Designing a nanobody against a cyanobacterial acyl carrier protein

Greasy side chains lie close to charged and polar groups on the helices and loops of this site, so a binder has to exclude water without leaving buried polar atoms unpaired. The target is an acyl carrier protein from Cyanophyceae, and the binder is a nanobody. All structures and outcomes here are computed predictions, and none is a measurement.

Target sequence: MSNQPLTTLEKSTITSEIVSLILANVRDIAEEQDIEISDNLDENTPLFGKHGLFDSLGLVSLVVAVEEAIADKYGVTVSLADEKAMSQKHSPYRNISSLAEYASSLIPTET

Starting nanobody: QVQLQESGGGLVQPGGSLRLSCAASGTDYDIFLQGWYRQAPGKERELVASILSLGKMNYAESVEGRFTISRDNVKNTLYLQMNSLKPEDTAMYYCRDLFFDSWGQGTQVTVSS

Predicted starting complex, target first:
């Protein structure tokens, strides 16, 4: 078993922080684009598709904003839109939670 | 909703070639992270080739040098040129757009004598 209890807790905390980063950026982009969002916006809110919050332009804007926020907060450069994302069995872009989990997996957690 | 339709599969002898097409419809904005995947019987679906924003292309090691991915943004169509086909390339081939998490129905490629 390769996982340590502290490493697992640390990863869970990072994922929660990234959910908060994404939610904040979703609100900012929706305001800029005059998209109405409900008070019930949460990590299960769909990001894409016919019933998702954004069209393709909004998704690109969100991806860029989240990558910048991760660089600011964690000091690492990540790409959320590359071949590693294409290799995921399930799309990272399904909802805020899946994007946060994918982004968290890209952040080093070495001791 | 983006709808994806694959075509161009078929039966071909080893060493032959096929060109797959994936036509996309249903949205005004075309972007971005698109790829071809394949699934052989009893195996998991695997990424074969992808084309990213800015046109960067990636290939699975097993097909590099033999397959070429390309995109026509005017026709909103993704292509996979498959050369030097081997029996191991036999699979159902799917296209995918990652942002819309859309899959096509698949097109069968069978490489057999």
């Amino acid at each position: 078993m390769s996982n340590q209890p502290l490493t697992t807790l640390e990863k869970s905390t990072i994922t929660s922080e990234i959910v908060s980063l994404i939610l904040a950026n979703v609100r900012d982009i929706a305001e800029e684009q005059d998209i109405e969002i409900s008070d019930n916006l949460d990590e299960n809110t769909p990001l894409f598709g016919k019933h998702g919050l954004f069209d393709s332009l909004g998704l690109v804007s969100l991806v860029v904003a989240v990558e910048e926020a991760i660089a600011d907060k964690y000091g690492v450069t990540v790409s959320l839109a590359d071949e590693k994302a294409m290799s995921q069995k399930h799309s990272p872009y399904r909802n805020i939670s899946s994007l946060a989990e994918y982004a968290s997996s890209l952040i080093p957690t070495e001791t | 909703q983006v709808q994806l339709q694959e075509s161009g599969g078929g039966l071909v002898q080893p060493g032959g070639s096929l060109r797959l097409s994936c036509a996309a419809s249903g949205t005004d904005y075309d972007i971005f992270l698109q790829g071809w995947y394949r699934q052989a019987p009893g195996k998991e679906r695997e990424l074969v080739a992808s084309i990213l924003s800015l046109g960067k292309m990636n290939y699975a090691e097993s097909v590099e040098g033999r397959f070429t991915i390309s995109r026509d943004n005017v026709k909103n169509t993704l292509y996979l040129q498959m050369n030097s086909l081997k029996p191991e390339d036999t699979a159902m081939y799917y296209c995918r757009d990652l942002f819309f998490d859309s899959w096509g129905q698949g097109t069968q490629v069978t490489v057999s004598s």

Residues are numbered sequentially along each chain, not by an antibody scheme. Mutations are always in the nanobody, usually in its binding loops, CDR1, CDR2 and CDR3. Each design is built on and compared with the incumbent, the best design so far. The first incumbent is the starting nanobody, which has no reliable pose on the target, so its residues have no assignable contacts.

1. Problem: In CDR1, I31T introduces a hydroxyl and F32I trades an aromatic ring for a branched chain. How does the pair fare? Solution: It ranks about level with the incumbent and is not kept. I32 rests against target V60, while T31 finds no lasting partner. That hydrophobic contact evidently does not put the pair ahead.

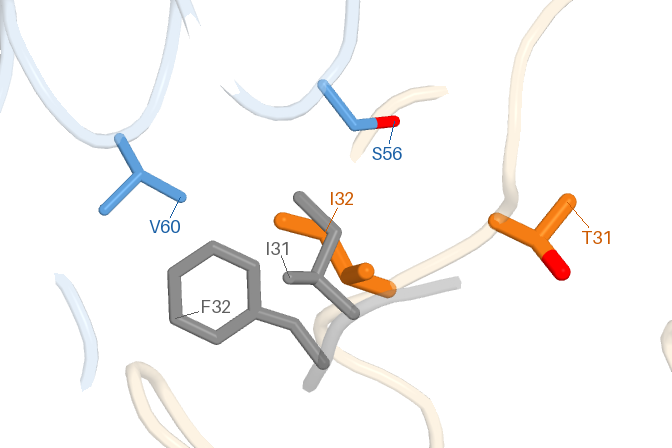
I31T and F32I are shown with target S56 and V60, with old side chains in gray, new ones in orange and target residues in blue. In every panel, a dashed line is a polar contact in that particular model; the discussion ignores those that don't recur across predictions.

2. Problem: S50I makes a small polar CDR2 residue greasy, and D101N neutralizes an acid in CDR3. What happens to predicted binding? Solution: It is weaker. The design has no reliable pose either, so contacts cannot say which mutation is responsible.

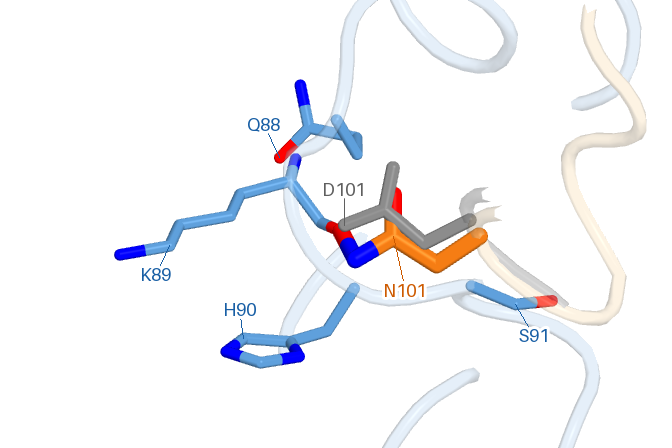
D101N is shown with target Q88, K89, H90 and S91, the old binder overlaid on the new pose.

3. Problem: Within CDR3, L98R adds a positive charge and F99Y adds a hydroxyl to the ring. Does the more polar loop help? Solution: The pair is predicted to be harmful. Placement remains uncertain, and the effects of the two mutations cannot be separated.

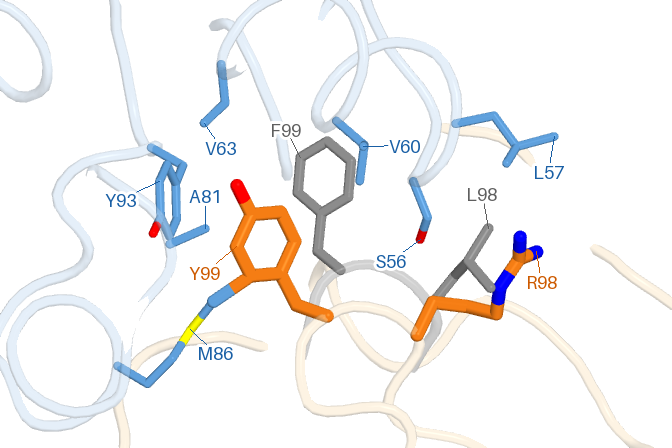
L98R and F99Y are shown with target residues including V60, M86 and Y93, the old binder overlaid on the new pose.

4. Problem: L98R now comes with F32W, which enlarges the CDR1 ring. How does this combination rank? Solution: It ranks worse, with no dependable pose. Arginine at 98 is common to this design and the previous one, which makes it a suspect, although it is not tested alone.

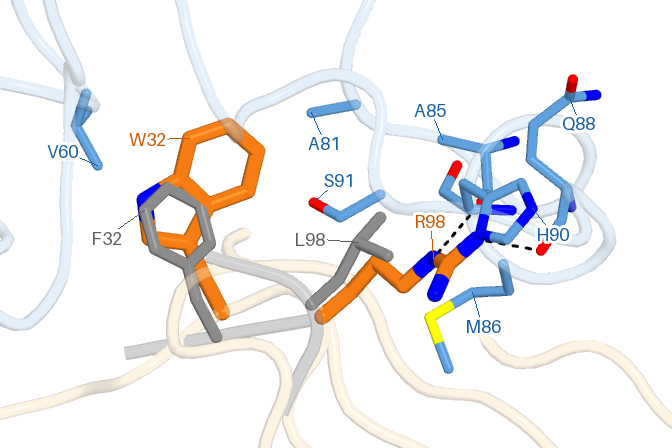
L98R and F32W are shown with target residues including V60, A85, M86 and S91.

5. Problem: L98W, by itself, keeps this CDR3 position hydrophobic but makes it much bulkier. What is the effect? Solution: The mutation is computed to be unfavorable. No trustworthy contacts explain why, but leucine's size or shape may matter as well as its greasiness.

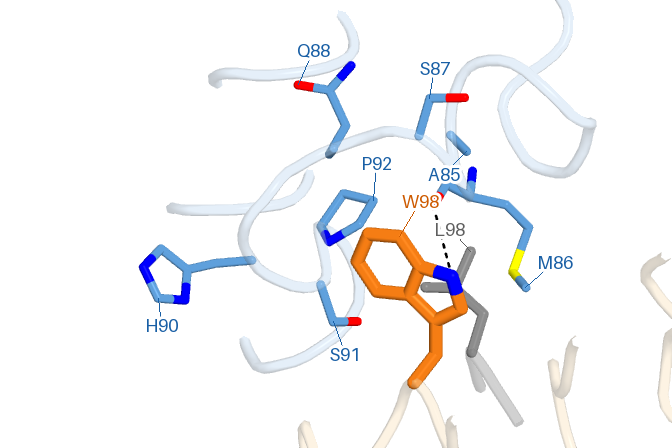
L98W is shown with target residues including A85, M86, S91 and P92.

6. Problem: D101N alone swaps the CDR3 carboxylate for an amide of nearly the same shape. Does that matter? Solution: Predicted binding is weaker, and the pose stays unresolved. Since the shape hardly changes, aspartate's charge or its ability to accept hydrogen bonds probably counts. This mutation could also account for the result of design 2.

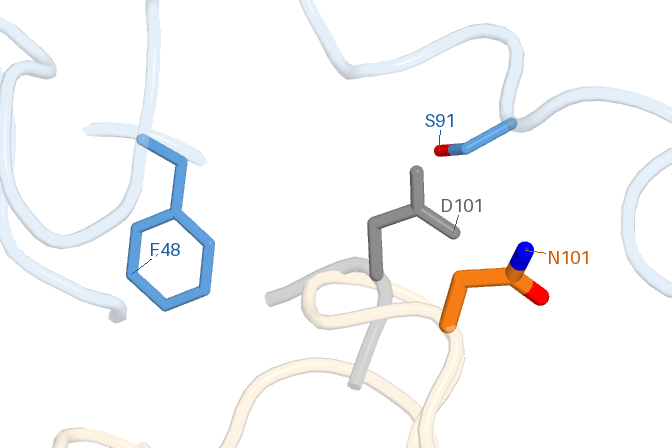
D101N is shown with target F48 and S91.

7. Problem: L33D replaces a CDR1 leucine with a short acid. Where does the design rank? Solution: It ranks worse and has no settled placement. If this position faces a nonpolar surface, aspartate would both lose packing and be costly to strip of water.

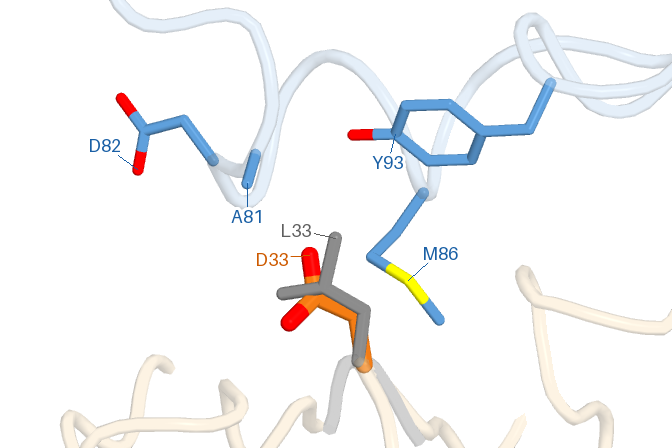
L33D is shown with target A81, D82, M86 and Y93.

8. Problem: L98K and F100S replace two hydrophobic CDR3 residues with a cation and a small alcohol. What follows? Solution: The pair is computed to be unfavorable, with no reliable contacts to inspect. Every design that replaces L98 has ranked worse, suggesting that leucine suits the position, though F100S may contribute here.

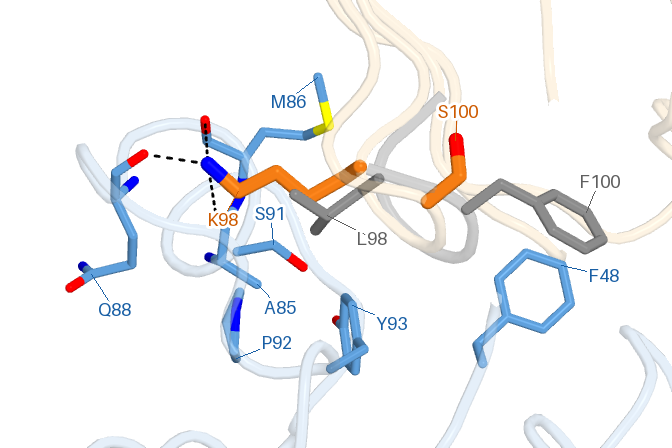
L98K and F100S are shown with target residues including F48, M86, P92 and Y93.

9. Problem: R96H puts a shorter, mostly neutral side chain at the base of CDR3, together with D101N. How do they fare? Solution: They are predicted to be harmful, and the pose is still undefined. D101N ranks worse on its own, so histidine cannot be singled out.

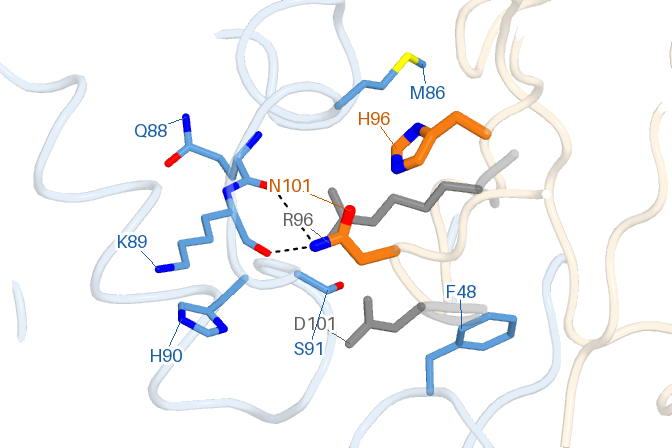
R96H and D101N are shown with target residues including Q88, K89, H90 and S91.

10. Problem: R96Q removes the same positive charge but keeps a flexible hydrogen bond donor. What does it do alone? Solution: It is predicted to be harmless but brings no clear gain, so R96 stays. Contacts remain unknown; the charge appears dispensable in this poorly placed nanobody.

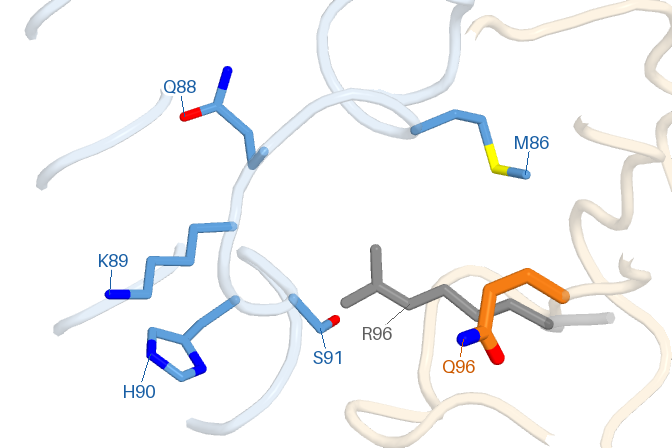
R96Q is shown with target M86, Q88, K89, H90 and S91.

11. Problem: D101I puts a branched hydrocarbon in place of the CDR3 acid. Is predicted binding stronger or weaker? Solution: It is weaker, again without a credible pose. Both an amide and a hydrocarbon fall short of aspartate, which supports a role for the carboxylate.

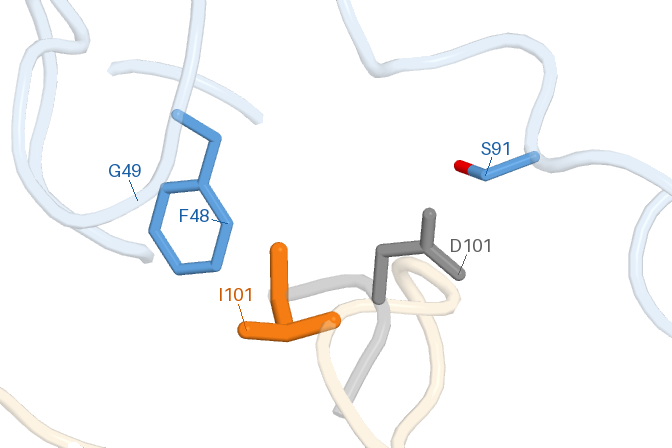
D101I is shown with target F48, G49 and S91.

12. Problem: K56R changes the type of positive group in CDR2, and F99W enlarges a CDR3 ring. How does the pair rank? Solution: It ranks better and becomes the incumbent, now with a defined pose. Nanobody R56 forms a salt bridge with target E67, and W99 lies against target F48, D55, S56 and L59. A charge pair and a broader packing surface may both help anchor the nanobody, but neither is tested alone.

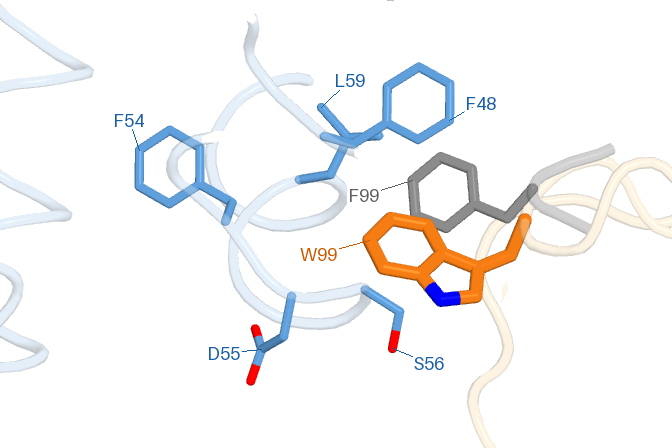
F99W is shown with target F48, F54, D55, S56 and L59, the old binder overlaid on the new pose.

13. Problem: R56M and N58M place two methionines in CDR2. Nanobody R56 pairs with target E67, while N58 only grazes target S79, A81 and D82. What is the result? Solution: Predicted binding is weaker, and the pose becomes unreliable. Methionine cannot form the salt bridge, a plausible cause, though N58M may share the responsibility.

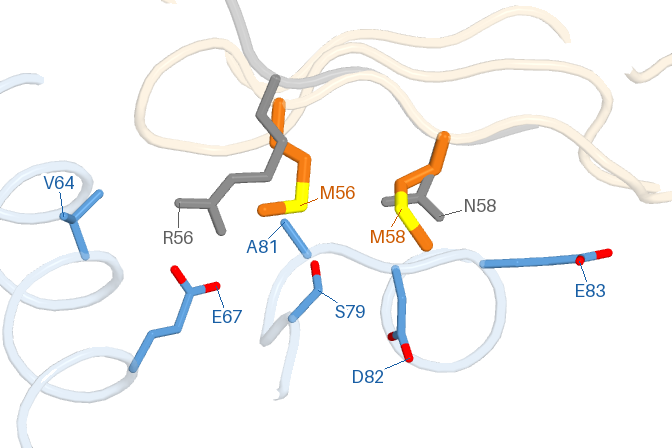
R56M and N58M are shown with target residues including E67, S79, A81 and D82, the variant overlaid on the earlier pose.

14. Problem: F32L shrinks a CDR1 residue that sits against target L59, V60, V63 and Y93, while R56W puts an aromatic ring in place of the partner of target E67. How does this design compare? Solution: It ranks far worse and loses its defined placement. Giving up the salt bridge and the phenylalanine's packing together may remove two supports at once; their shares are unknown.

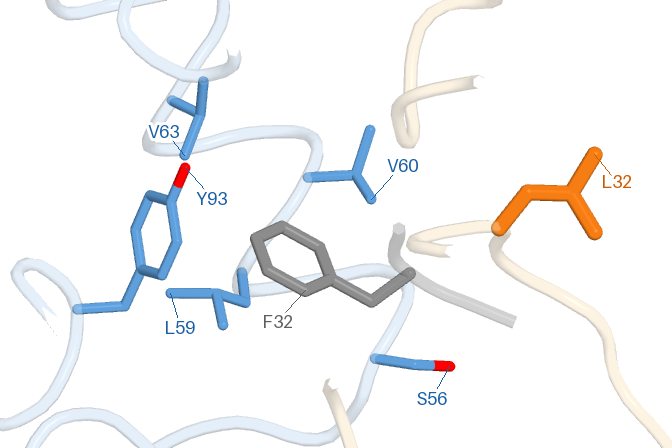
F32L is shown with target S56, L59, V60, V63 and Y93, the variant overlaid on the earlier pose.

15. Problem: L33A trims to a methyl group the CDR1 leucine that nestles against target A81, M86 and Y93. What does the trimming do? Solution: It is computed to be unfavorable, and no reliable pose survives. Alanine is probably too short to fill this hydrophobic space. With L33D, this points to a need for nonpolar bulk.

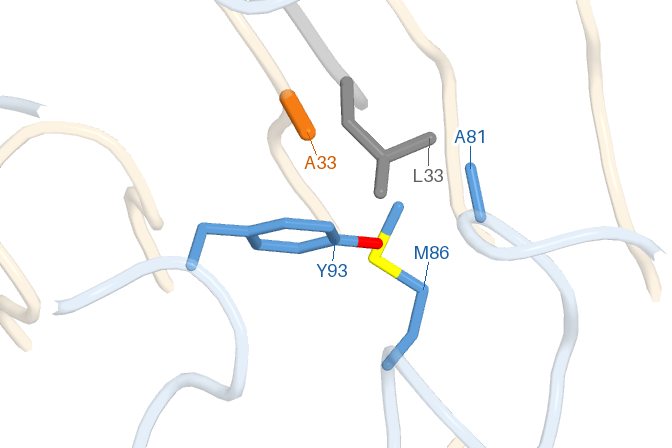
L33A is shown with target A81, M86 and Y93.

16. Problem: S53L puts a larger, greasy side chain on a CDR2 position whose serine just brushes target V60. What is the effect? Solution: The mutation is predicted to be helpful and joins K56R and F99W in the incumbent. L53 packs against target V60 and A81, and the pose shifts. Nanobody L52 now meets target D82, N58 meets target E83, and R96 hydrogen bonds to the backbone of target Q88. Meanwhile, nanobody F32 loses target L59, V60 and V63. Leucine probably covers the nonpolar helix face better than serine, although the repositioning may contribute too.

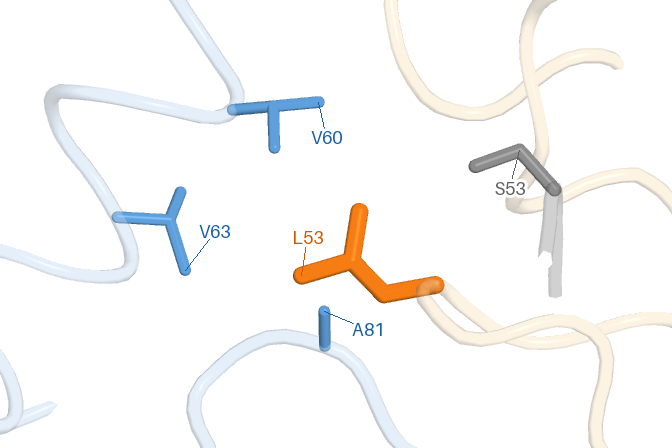
S53L is shown with target V60, V63 and A81, the old binder overlaid on the new pose.

17. Problem: D30N neutralizes a CDR1 acid with no persistent target contact, and W99L shrinks the CDR3 residue lying against target F48, L59 and Y93. What happens to predicted binding? Solution: It is far stronger, and both mutations are kept. N30 hydrogen bonds to target S56, while L99 retains the tryptophan's partners. Nanobody F32 regains target V60, and L52 reaches target M86. The amide may suit this spot near target D55 better than an acid, and leucine may allow closer seating, but the credit cannot be divided.

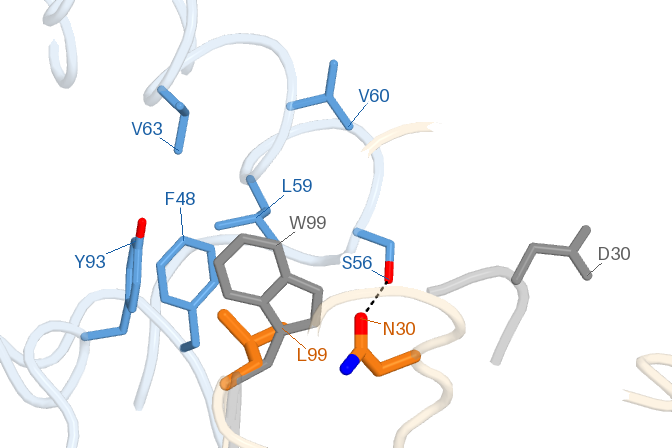
D30N and W99L are shown with target F48, S56, L59, V60, V63 and Y93.

Design 17 is the best overall. It carries D30N, S53L, K56R and F99L relative to the start, ranks far better than that nanobody, and has a confidently predicted interface.

Final nanobody: QVQLQESGGGLVQPGGSLRLSCAASGTDYNIFLQGWYRQAPGKERELVASILLLGRMNYAESVEGRFTISRDNVKNTLYLQMNSLKPEDTAMYYCRDLLFDSWGQGTQVTVSS

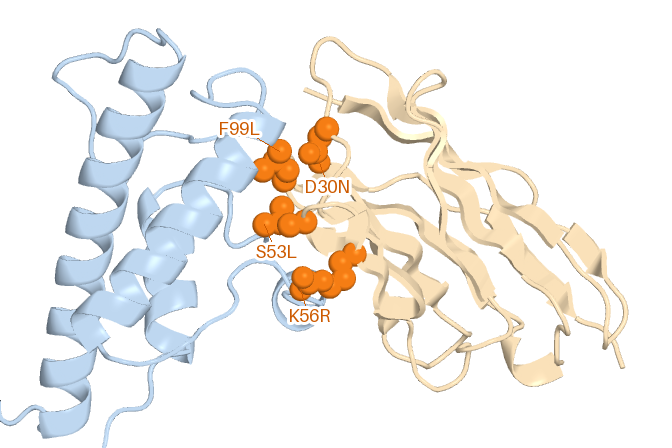
The whole final complex is shown with the target in pale blue, the binder in pale orange and the side chains that differ from the start as orange spheres.

For this target, the predictions favor a hydrophobic center covered largely by leucines. Nanobody L33 packs against target L59, A81, M86 and Y93, and L98 against target A85, M86, S91, P92 and Y93. L53 covers target L59, V63 and A81, while L99 covers target F48, L59 and Y93. Support is most direct at nanobody positions 33, 53 and 98, where single mutations favor leucine. Around them, nanobody F32 and L54 meet target V60, and F100 meets target F48 and G49. Target M86 is enclosed further by nanobody S50, L52 and the framework residues Y37 and L47.

At the rim, the predictions favor polar groups with hydrogen bond partners. Nanobody N30 bonds to target S56, D101 to the backbone of target S91, and R96 to the backbone of target M86, Q88 and K89, although glutamine at 96 is tolerated in the starting nanobody. Arginine at nanobody position 56 is worth retaining with less certainty: it is only ever changed alongside another residue, and its salt bridge to target E67 is not among the final contacts.

The predictions disfavor a small or acidic residue at nanobody position 33, tryptophan at 98, and replacing the carboxylate at 101. Positive charge at 98 also looks unwise, though that evidence comes only from paired mutations.